# Editing a minibinder against a rhodanese domain-containing protein

The target was a rhodanese domain-containing protein from Chromatiaceae.

Target sequence: MSGFLGRLFWWLPFGDVPEISAVDLQEQLSGGKEPLQLLDVRSPSEWQNGVIDGSVLVSVQGLKSRIDDLGFDPSRPVIAICHSATRSVGAVRLLNMAGYEDAKQLQGGMLVWLSNGFSVVKPN

Starting binder: SEEELARELYREVMRRLERLVEQGRVALVERINAEGFERYDELASISPVDALRIMRRVVEEAQ

Predicted structure:
Amino acid sequence: MSGFLGRLFWWLPFGDVPEISAVDLQEQLSGGKEPLQLLDVRSPSEWQNGVIDGSVLVSVQGLKSRIDDLGFDPSRPVIAICHSATRSVGAVRLLNMAGYEDAKQLQGGMLVWLSNGFSVVKPN
Amino acid sequence: SEEELARELYREVMRRLERLVEQGRVALVERINAEGFERYDELASISPVDALRIMRRVVEEAQ
């Protein structure tokens, strides 16, 4: 019962979801054996100012229709990224509903990533 | 706290939606979801408390 409504209203902006800090993400990107599964759910105009290298770019509005077409392995960690960690809450919920075993968001989003001075690339 | 208020508002919105489902009004609930999601960019850009207050109003007005 509550599962039906929770799945239908997955996009509501409330809730605690698992997070990874910008420092921890940077460390994993620098030393990882395998590429991390990064999902940037911001708008296309936001991507033009820089994305974390290796991110799959799918706006939150388009995510539900593309959730099975991200090229990701649901058994591996996925990091959802938005500007300030509000839109990515819904992305984590949608990933969980799609069977992802370890979905997290970037704590503080791109705002905190950039404030730490960590690098970005152009989306092309 | 703002988190406690957001939790209370979330529970209230979900409780109201549950009552609609119990009344057999699933199509209305689906329309409420679609209408709310059309405003997702707006709702994601404001505080959770304010977003949930908006959704409470959407549920009330849909009835």

All structures and outcomes here were computed predictions, not measurements.

## Trial 1: Met55→Phe

Met55, in the binder's third helix, packed against target Trp11 and Leu12. For predicted binding, Met55→Phe was about neutral. The ring also reached target Phe9, but binder Glu18 lost target Leu5, perhaps offsetting the gain. The starting sequence remained the working design.

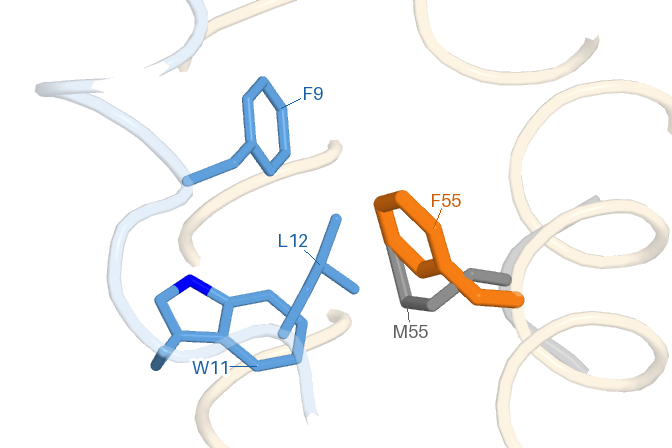
Met55→Phe beside target Phe9, Trp11 and Leu12, with the old side chain gray, the new one orange and target residues blue. Each close-up shows one of several predicted models, with close polar atoms joined by dashes; some don't hold up in repeat predictions, and the text doesn't count them.

## Trial 2: Glu18→Tyr + Asp41→Asn + Ala44→Glu

Glu18 in the binder's first helix touched target Leu5, while Asp41 in the second helix and Ala44 in the following loop had no steady partners. In the model, these edits appeared to leave the binder better at binding, and they entered the working design.

Tyr18 covered target Met1 and Leu5, and Asn41 met target Gln61. Glu44 hydrogen-bonded to target Ser43, Ser45 and, through backbone, Arg87, despite the like charge of nearby Glu46. The broader interface probably helped, though no edit could be credited alone.

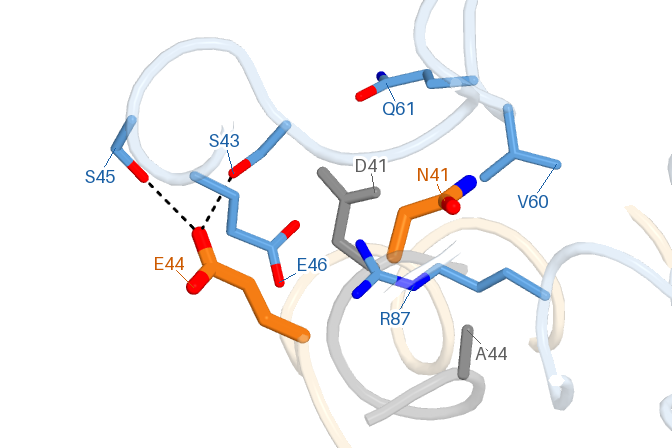
Ala44→Glu and Asp41→Asn near target Ser43, Ser45, Glu46, Gln61 and Arg87, with the old binder laid onto the new pose.

## Trial 3: Gly36→Leu

Gly36, in the binder's second helix, only grazed target Trp11. Gly36→Leu seemed to help predicted binding and was kept. Leucine packed against the tryptophan, plausibly filling space that glycine left empty. The pose also shifted, bringing binder Val21 and Val26 onto target Phe4 and drawing binder Arg7 and Tyr10 off target Phe14.

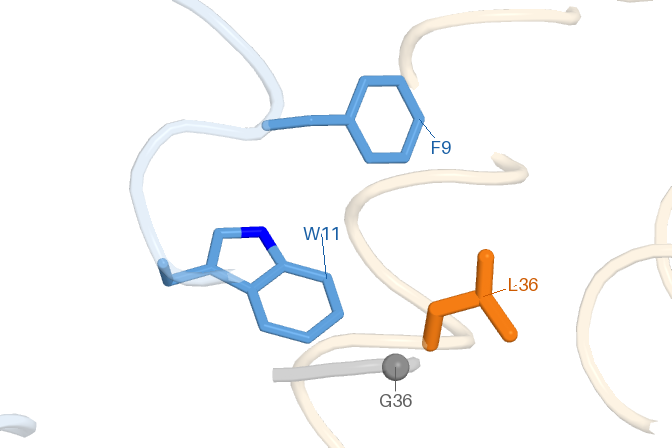
Gly36→Leu with target Phe9 and Trp11.

## Trial 4: Met14→Leu + Arg15→Leu + Val21→Trp

In the binder's first helix, Met14 brushed target Leu5 and Leu12, Arg15 had no steady partner, and Val21 rested on target Phe4. The edits made the modelled binder far less sticky toward the target and were dropped. Neither leucine packed firmly, Trp21 still reached only Phe4, and binder Leu17 lost target Leu5. Added hydrophobicity apparently achieved little without new partners.

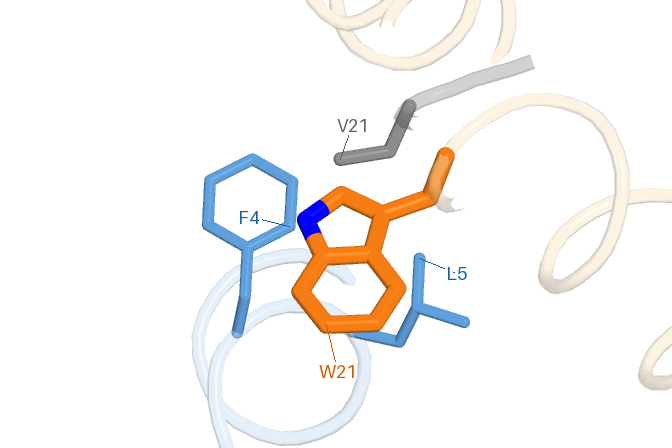
Val21→Trp with target Phe4 and Leu5.

## Trial 5: Asn33→Asp + Asn41→Ala + Pro48→Ile

Binder Asn33 packed on target Leu8 and Phe9 and hydrogen-bonded to Trp11. Binder Asn41 hydrogen-bonded to target Gln61, and Pro48, in the third helix, touched target Phe14. The variant's predicted grip was much looser, so it was set aside.

Asp33 kept its partners and added a bond to the target's Phe9 backbone, Ile48 gained target Pro13, and Ala41 merely packed on Gln61. Placing a charge among hydrophobic residues, or losing the Asn41 bond, may have outweighed the gains.

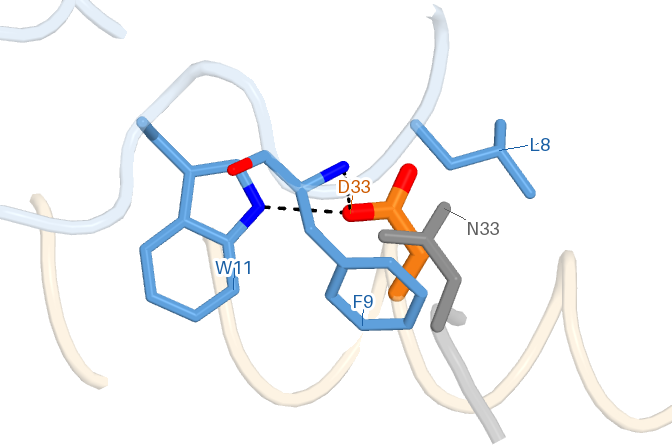
Asn33→Asp with target Leu8, Phe9 and Trp11.

## Trial 6: Tyr40→Leu

Tyr40, in the binder's second helix, lay against target Trp11, Val60 and Arg87. Tyr40→Leu was predicted to benefit binding and joined the working design. Leucine packed on target Trp11 and Pro13, while binder Phe37 gained target Trp10. The smaller side chain probably let the helix settle more comfortably against the tryptophan loop.

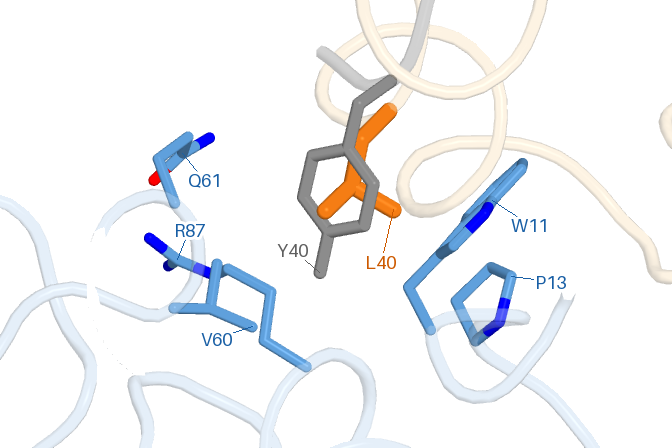
Tyr40→Leu with target Trp11, Pro13, Val60, Gln61 and Arg87.

## Trial 7: Glu44→Ala

By now, binder Glu44 packed on target Pro13 and Arg87, hydrogen-bonded to Thr86 and formed a salt bridge with Arg87. In the model, Glu44→Ala left the binder much worse at binding, and it was not kept. Alanine made only a backbone hydrogen bond to Arg87. Losing the charge pair and side-chain packing was the likely cost in this setting.

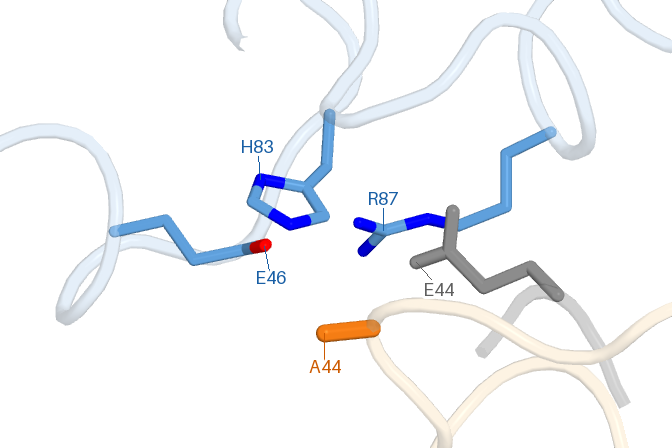
Glu44→Ala near target Glu46, His83 and Arg87, with the old binder laid onto the new pose.

## Trial 8: Leu36→Phe + Phe37→Met + Glu44→Ala

Binder Leu36 touched target Trp11, Phe37 touched target Trp10, Trp11 and Gln61, and Glu44 paired with target Arg87. The combination seemed to hurt predicted binding badly and was discarded. Phe36 added target Phe9, but Met37 lost Trp10 and Ala44 only packed on Arg87. Since the alanine was costly alone, the other edits could not be judged separately.

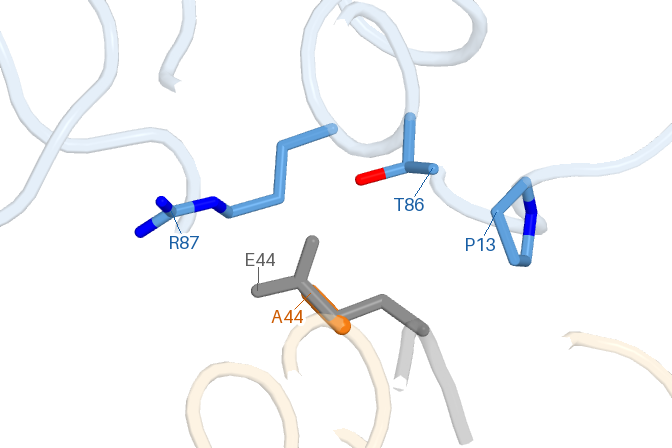
Glu44→Ala with target Pro13, Thr86 and Arg87.

## Trial 9: Met14→Phe + Tyr18→Asp + Glu44→Ala

Binder Met14 lightly touched target Leu5 and Leu12, Tyr18 packed on target Ser2 and Leu5, and Glu44 held its salt bridge to target Arg87. The edits made the modelled binder stickier toward the target, and all were carried forward.

The binder's new Phe14 packed against target Met1, Phe9 and Leu12, and Asp18 hydrogen-bonded to the backbone of target Ser2. Ala44 lay against target His83, with backbone hydrogen bonds to Thr86 and Arg87. Because Glu44→Ala alone had hurt, the gain probably depended on one or both first-helix edits. A ring suited that hydrophobic patch, and a carboxylate suited an exposed backbone.

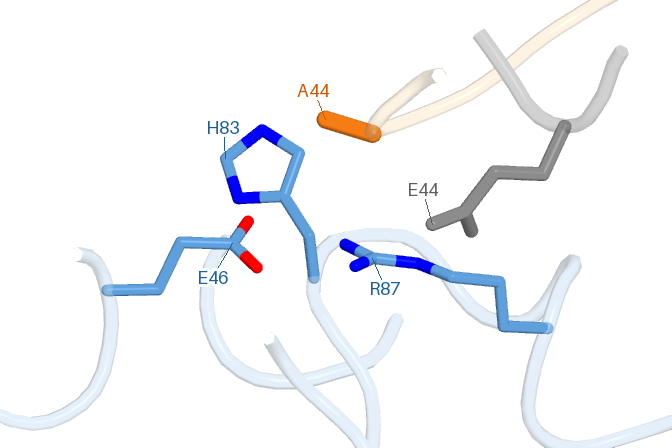
Glu44→Ala near target Glu46, His83 and Arg87, with the old binder laid onto the new pose.

## Trial 10: Pro48→Met

Binder Pro48 packed on target Phe14. With Pro48→Met, the predicted grip was far looser, and proline stayed. Methionine preserved that contact, but binder Ala44 lost its backbone hydrogen bonds and Ile46 left target Pro13. Proline's rigidity may have held the preceding loop in place, which would also fit the earlier isoleucine variant.

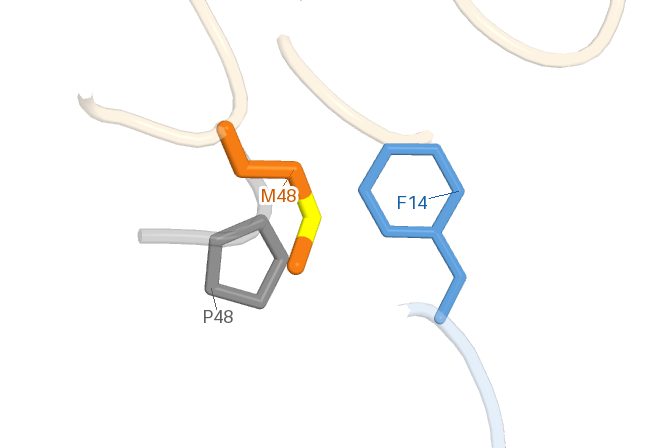
Pro48→Met with target Phe14.

## Trial 11: Ala44→Thr

Binder Ala44 touched target His83 and made backbone hydrogen bonds to Thr86 and Arg87. For computed binding, Ala44→Thr was roughly neutral, so alanine remained. Threonine kept His83 and Arg87 but lost the Thr86 bond, while binder Ser45 gained a bond to target Ser84, apparently an even trade.

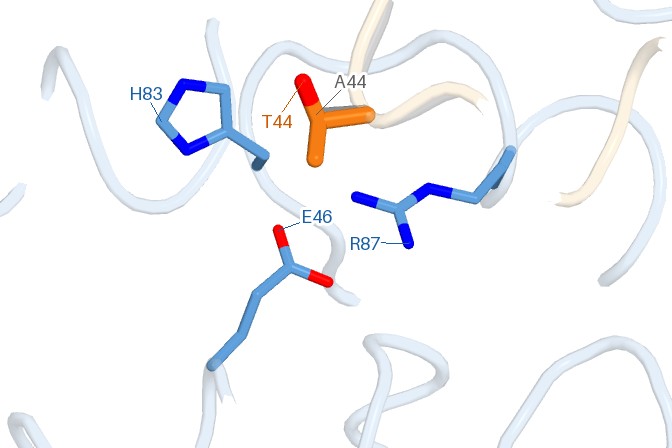
Ala44→Thr with target Glu46, His83 and Arg87.

## Trial 12: Glu30→Phe + Ala44→His + Ala51→Ile

Glu30, in the binder's second helix, skimmed target Phe4 and Leu8. Ala44 sat against target His83, and Ala51, in the third helix, against target Phe14. In the model, the edits left the binder much worse at binding and were rejected.

Phe30 packed on Phe4 and Leu8, but His44 exchanged its backbone bonds and His83 for contact with target Glu46, and Ile51 lost target Phe14. Bulk at either former alanine may have disturbed a close fit.

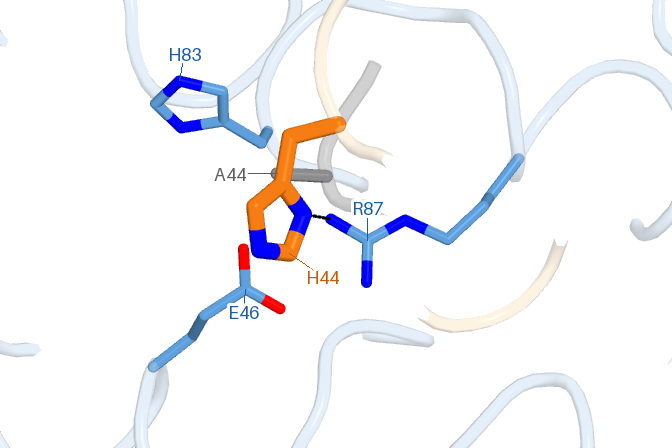
Ala44→His with target Glu46, His83 and Arg87.

## Trial 13: Leu52→Met

Leu52, in the binder's third helix, packed on target Phe14. Leu52→Met seemed to hurt predicted binding severely and was dropped. Methionine found no steady partner, binder Ala51 also lost target Phe14, and binder Ile46 lost target Pro13. Leucine's branched shape probably mattered beyond its hydrophobicity.

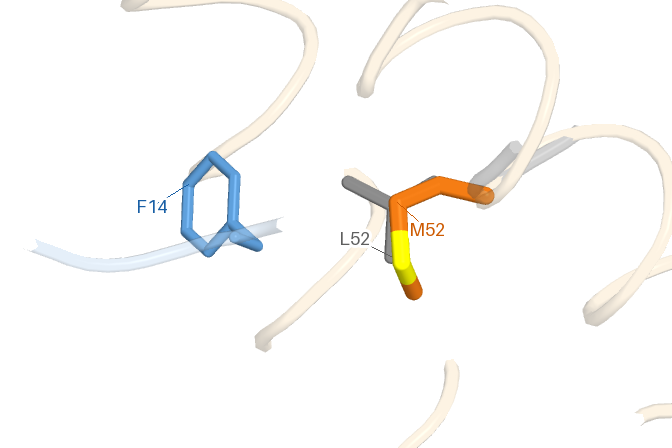
Leu52→Met with target Phe14.

## Trial 14: Asp18→Gln + Asn33→Arg + Leu40→Tyr

Binder Asp18 bonded to the target's Ser2 backbone, Asn33 engaged target Leu8, Phe9 and Trp11, and Leu40 packed on Trp11. The variant was predicted to be far less sticky and was not adopted. Its placement on the target was too uncertain to read contacts from. Arginine might have crowded the Asn33 site, and tyrosine reversed an earlier gain, but the cause remained unresolved.

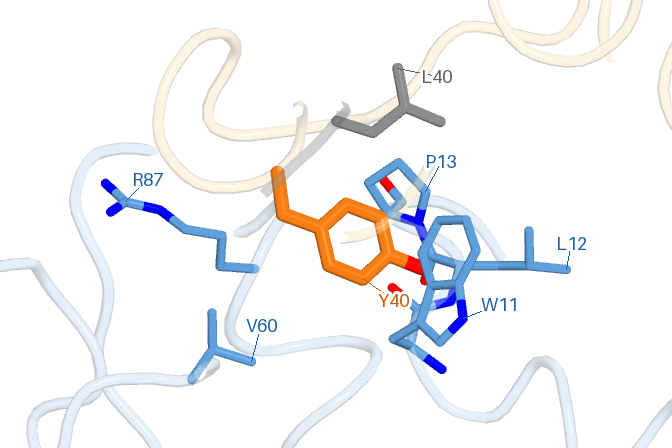
Leu40→Tyr near target Trp11, Leu12, Pro13, Val60 and Arg87, with the variant laid onto the earlier design's pose.

## Trial 15: Asn41→Trp

Binder Asn41 touched target Val60 and made a backbone hydrogen bond with Gln61. With Asn41→Trp, the computed grip was much looser, so asparagine stayed. Tryptophan packed on target Val60, Gln61 and Arg87, but the Gln61 bond vanished, as did binder Ala44's hold on target His83, Thr86 and Arg87. The large ring probably displaced the neighbouring loop.

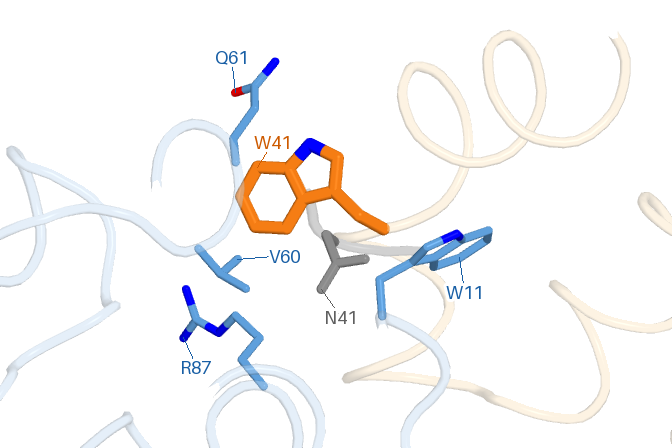
Asn41→Trp with target Trp11, Val60, Gln61 and Arg87.

## Trial 16: Phe14→Ala + Leu17→Met + Leu52→Phe

Binder Phe14 covered target Met1, Phe9 and Leu12, Leu17 touched target Leu5 and Phe9, and Leu52 touched the target's own Phe14. For predicted binding, the set was strongly detrimental and was discarded. Met17 and Phe52 kept their partners, whereas Ala14 only grazed Met1. The missing ring was a plausible cause, though it was not tested alone.

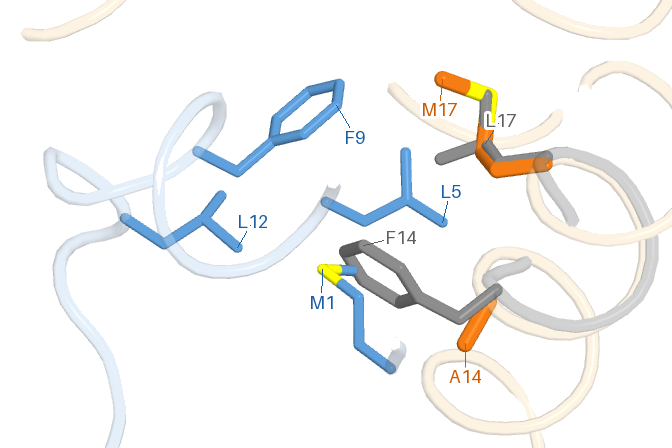
Phe14→Ala and Leu17→Met with target Met1, Leu5, Phe9 and Leu12.

## Trial 17: Phe14→Tyr + Leu17→Val + Leu52→Gln

Binder Phe14 and Leu17 shared the hydrophobic patch around target Phe9, while Leu52 lay on target Phe14. In the model, these edits left the binder far worse at binding, and the working design stood.

Val17 kept its partners, but Tyr14 traded target Met1, Phe9 and Leu12 for Leu5, and Gln52 had no steady contact. Polar groups probably suited these oily sites poorly.

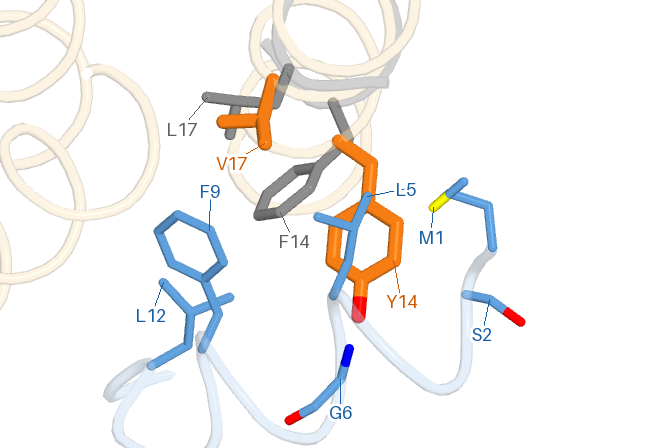
Phe14→Tyr and Leu17→Val with target Met1, Ser2, Leu5, Gly6, Phe9 and Leu12.

## Trial 18: Tyr10→Trp + Leu36→Gln + Leu52→Gly

Tyr10, in the binder's first helix, touched target Met1 and Phe14, Leu36 packed on target Trp11, and Leu52 on target Phe14. The edits seemed to hurt predicted binding greatly and were not kept. Binder Trp10 exchanged Met1 for target Leu12, Gln36 barely reached Trp11, and Gly52 lost contact. Uncovering the target's aromatic rings was the likely cost.

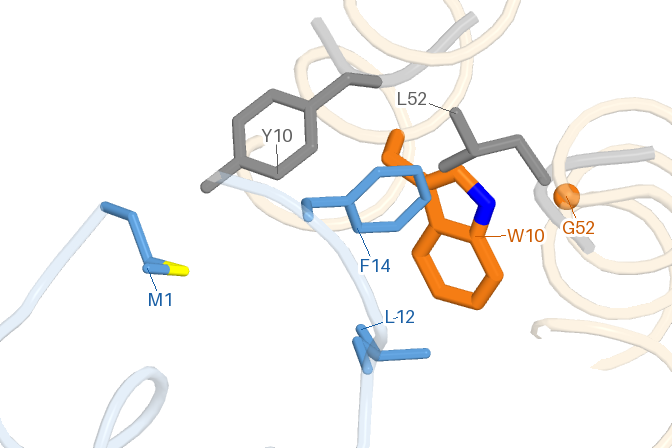
Tyr10→Trp and Leu52→Gly with target Met1, Leu12 and Phe14.

## Trial 19: Ser45→Pro

Ser45, in the binder's loop, only brushed target Ser84 and Thr86. Ser45→Pro made the modelled binder far less sticky, and serine stayed. Proline had no steady partner, binder Ala44 lost target His83, and binder Asn41 lost target Val60 and its Gln61 bond. Proline's restricted backbone probably reshaped the loop.

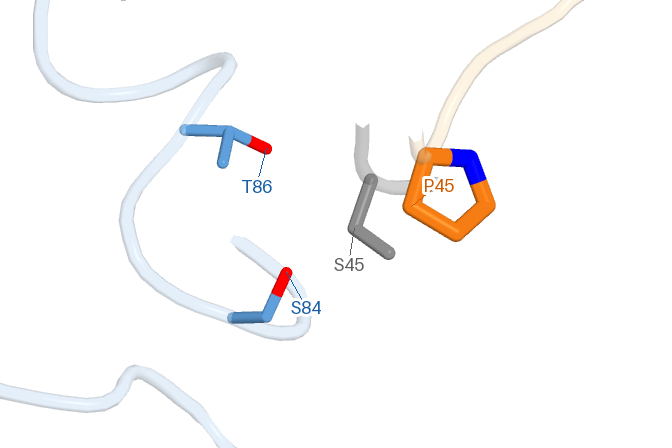
Ser45→Pro with target Ser84 and Thr86.

## The resulting design

The best design overall came from trial 9: SEEELARELYREVFRRLDRLVEQGRVALVERINAELFERLNELASISPVDALRIMRRVVEEAQ

It carried Met14→Phe + Glu18→Asp + Gly36→Leu + Tyr40→Leu + Asp41→Asn, with position 44 back at alanine. Its interface was confidently modelled, and it was predicted to bind far better than the starting design.

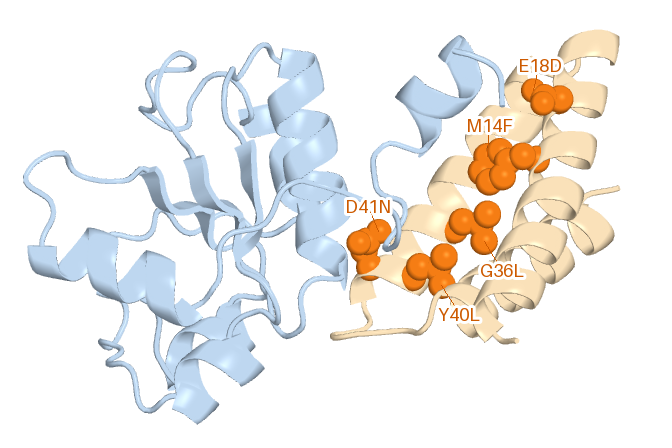
The final complex, with the target pale blue, the binder pale orange and side chains that differ from the start as orange spheres.

## What the target wanted from a binder

The predictions favored close hydrophobic packing along the target's N-terminal segment. Binder Phe14, Leu17, Val21, Val26 and Met55 together covered target Met1, Phe4, Leu5, Phe9 and Leu12. Around target Trp11, they favored leucines at binder positions 36 and 40, alongside Phe37 and a neutral, hydrogen-bonding Asn33. Binder Tyr10, Pro48, Ala51 and Leu52 surrounded target Phe14, and every variant replacing Pro48 or Leu52 fared much worse.

At the edges, the favored design had small polar residues: Asp18 by the target's Ser2 backbone and Asn41 by target Gln61. Binder position 44 depended on context, with glutamate preferred while it paired with target Arg87, and alanine or threonine serving once positions 14 and 18 had changed.

The predictions argued against bulk at binder position 41, proline at 45, and polar or tiny side chains at the hydrophobic sites, although the last pattern came mostly from combined edits. New contacts seldom paid when they pulled the binder's loop away from target His83, Thr86 and Arg87.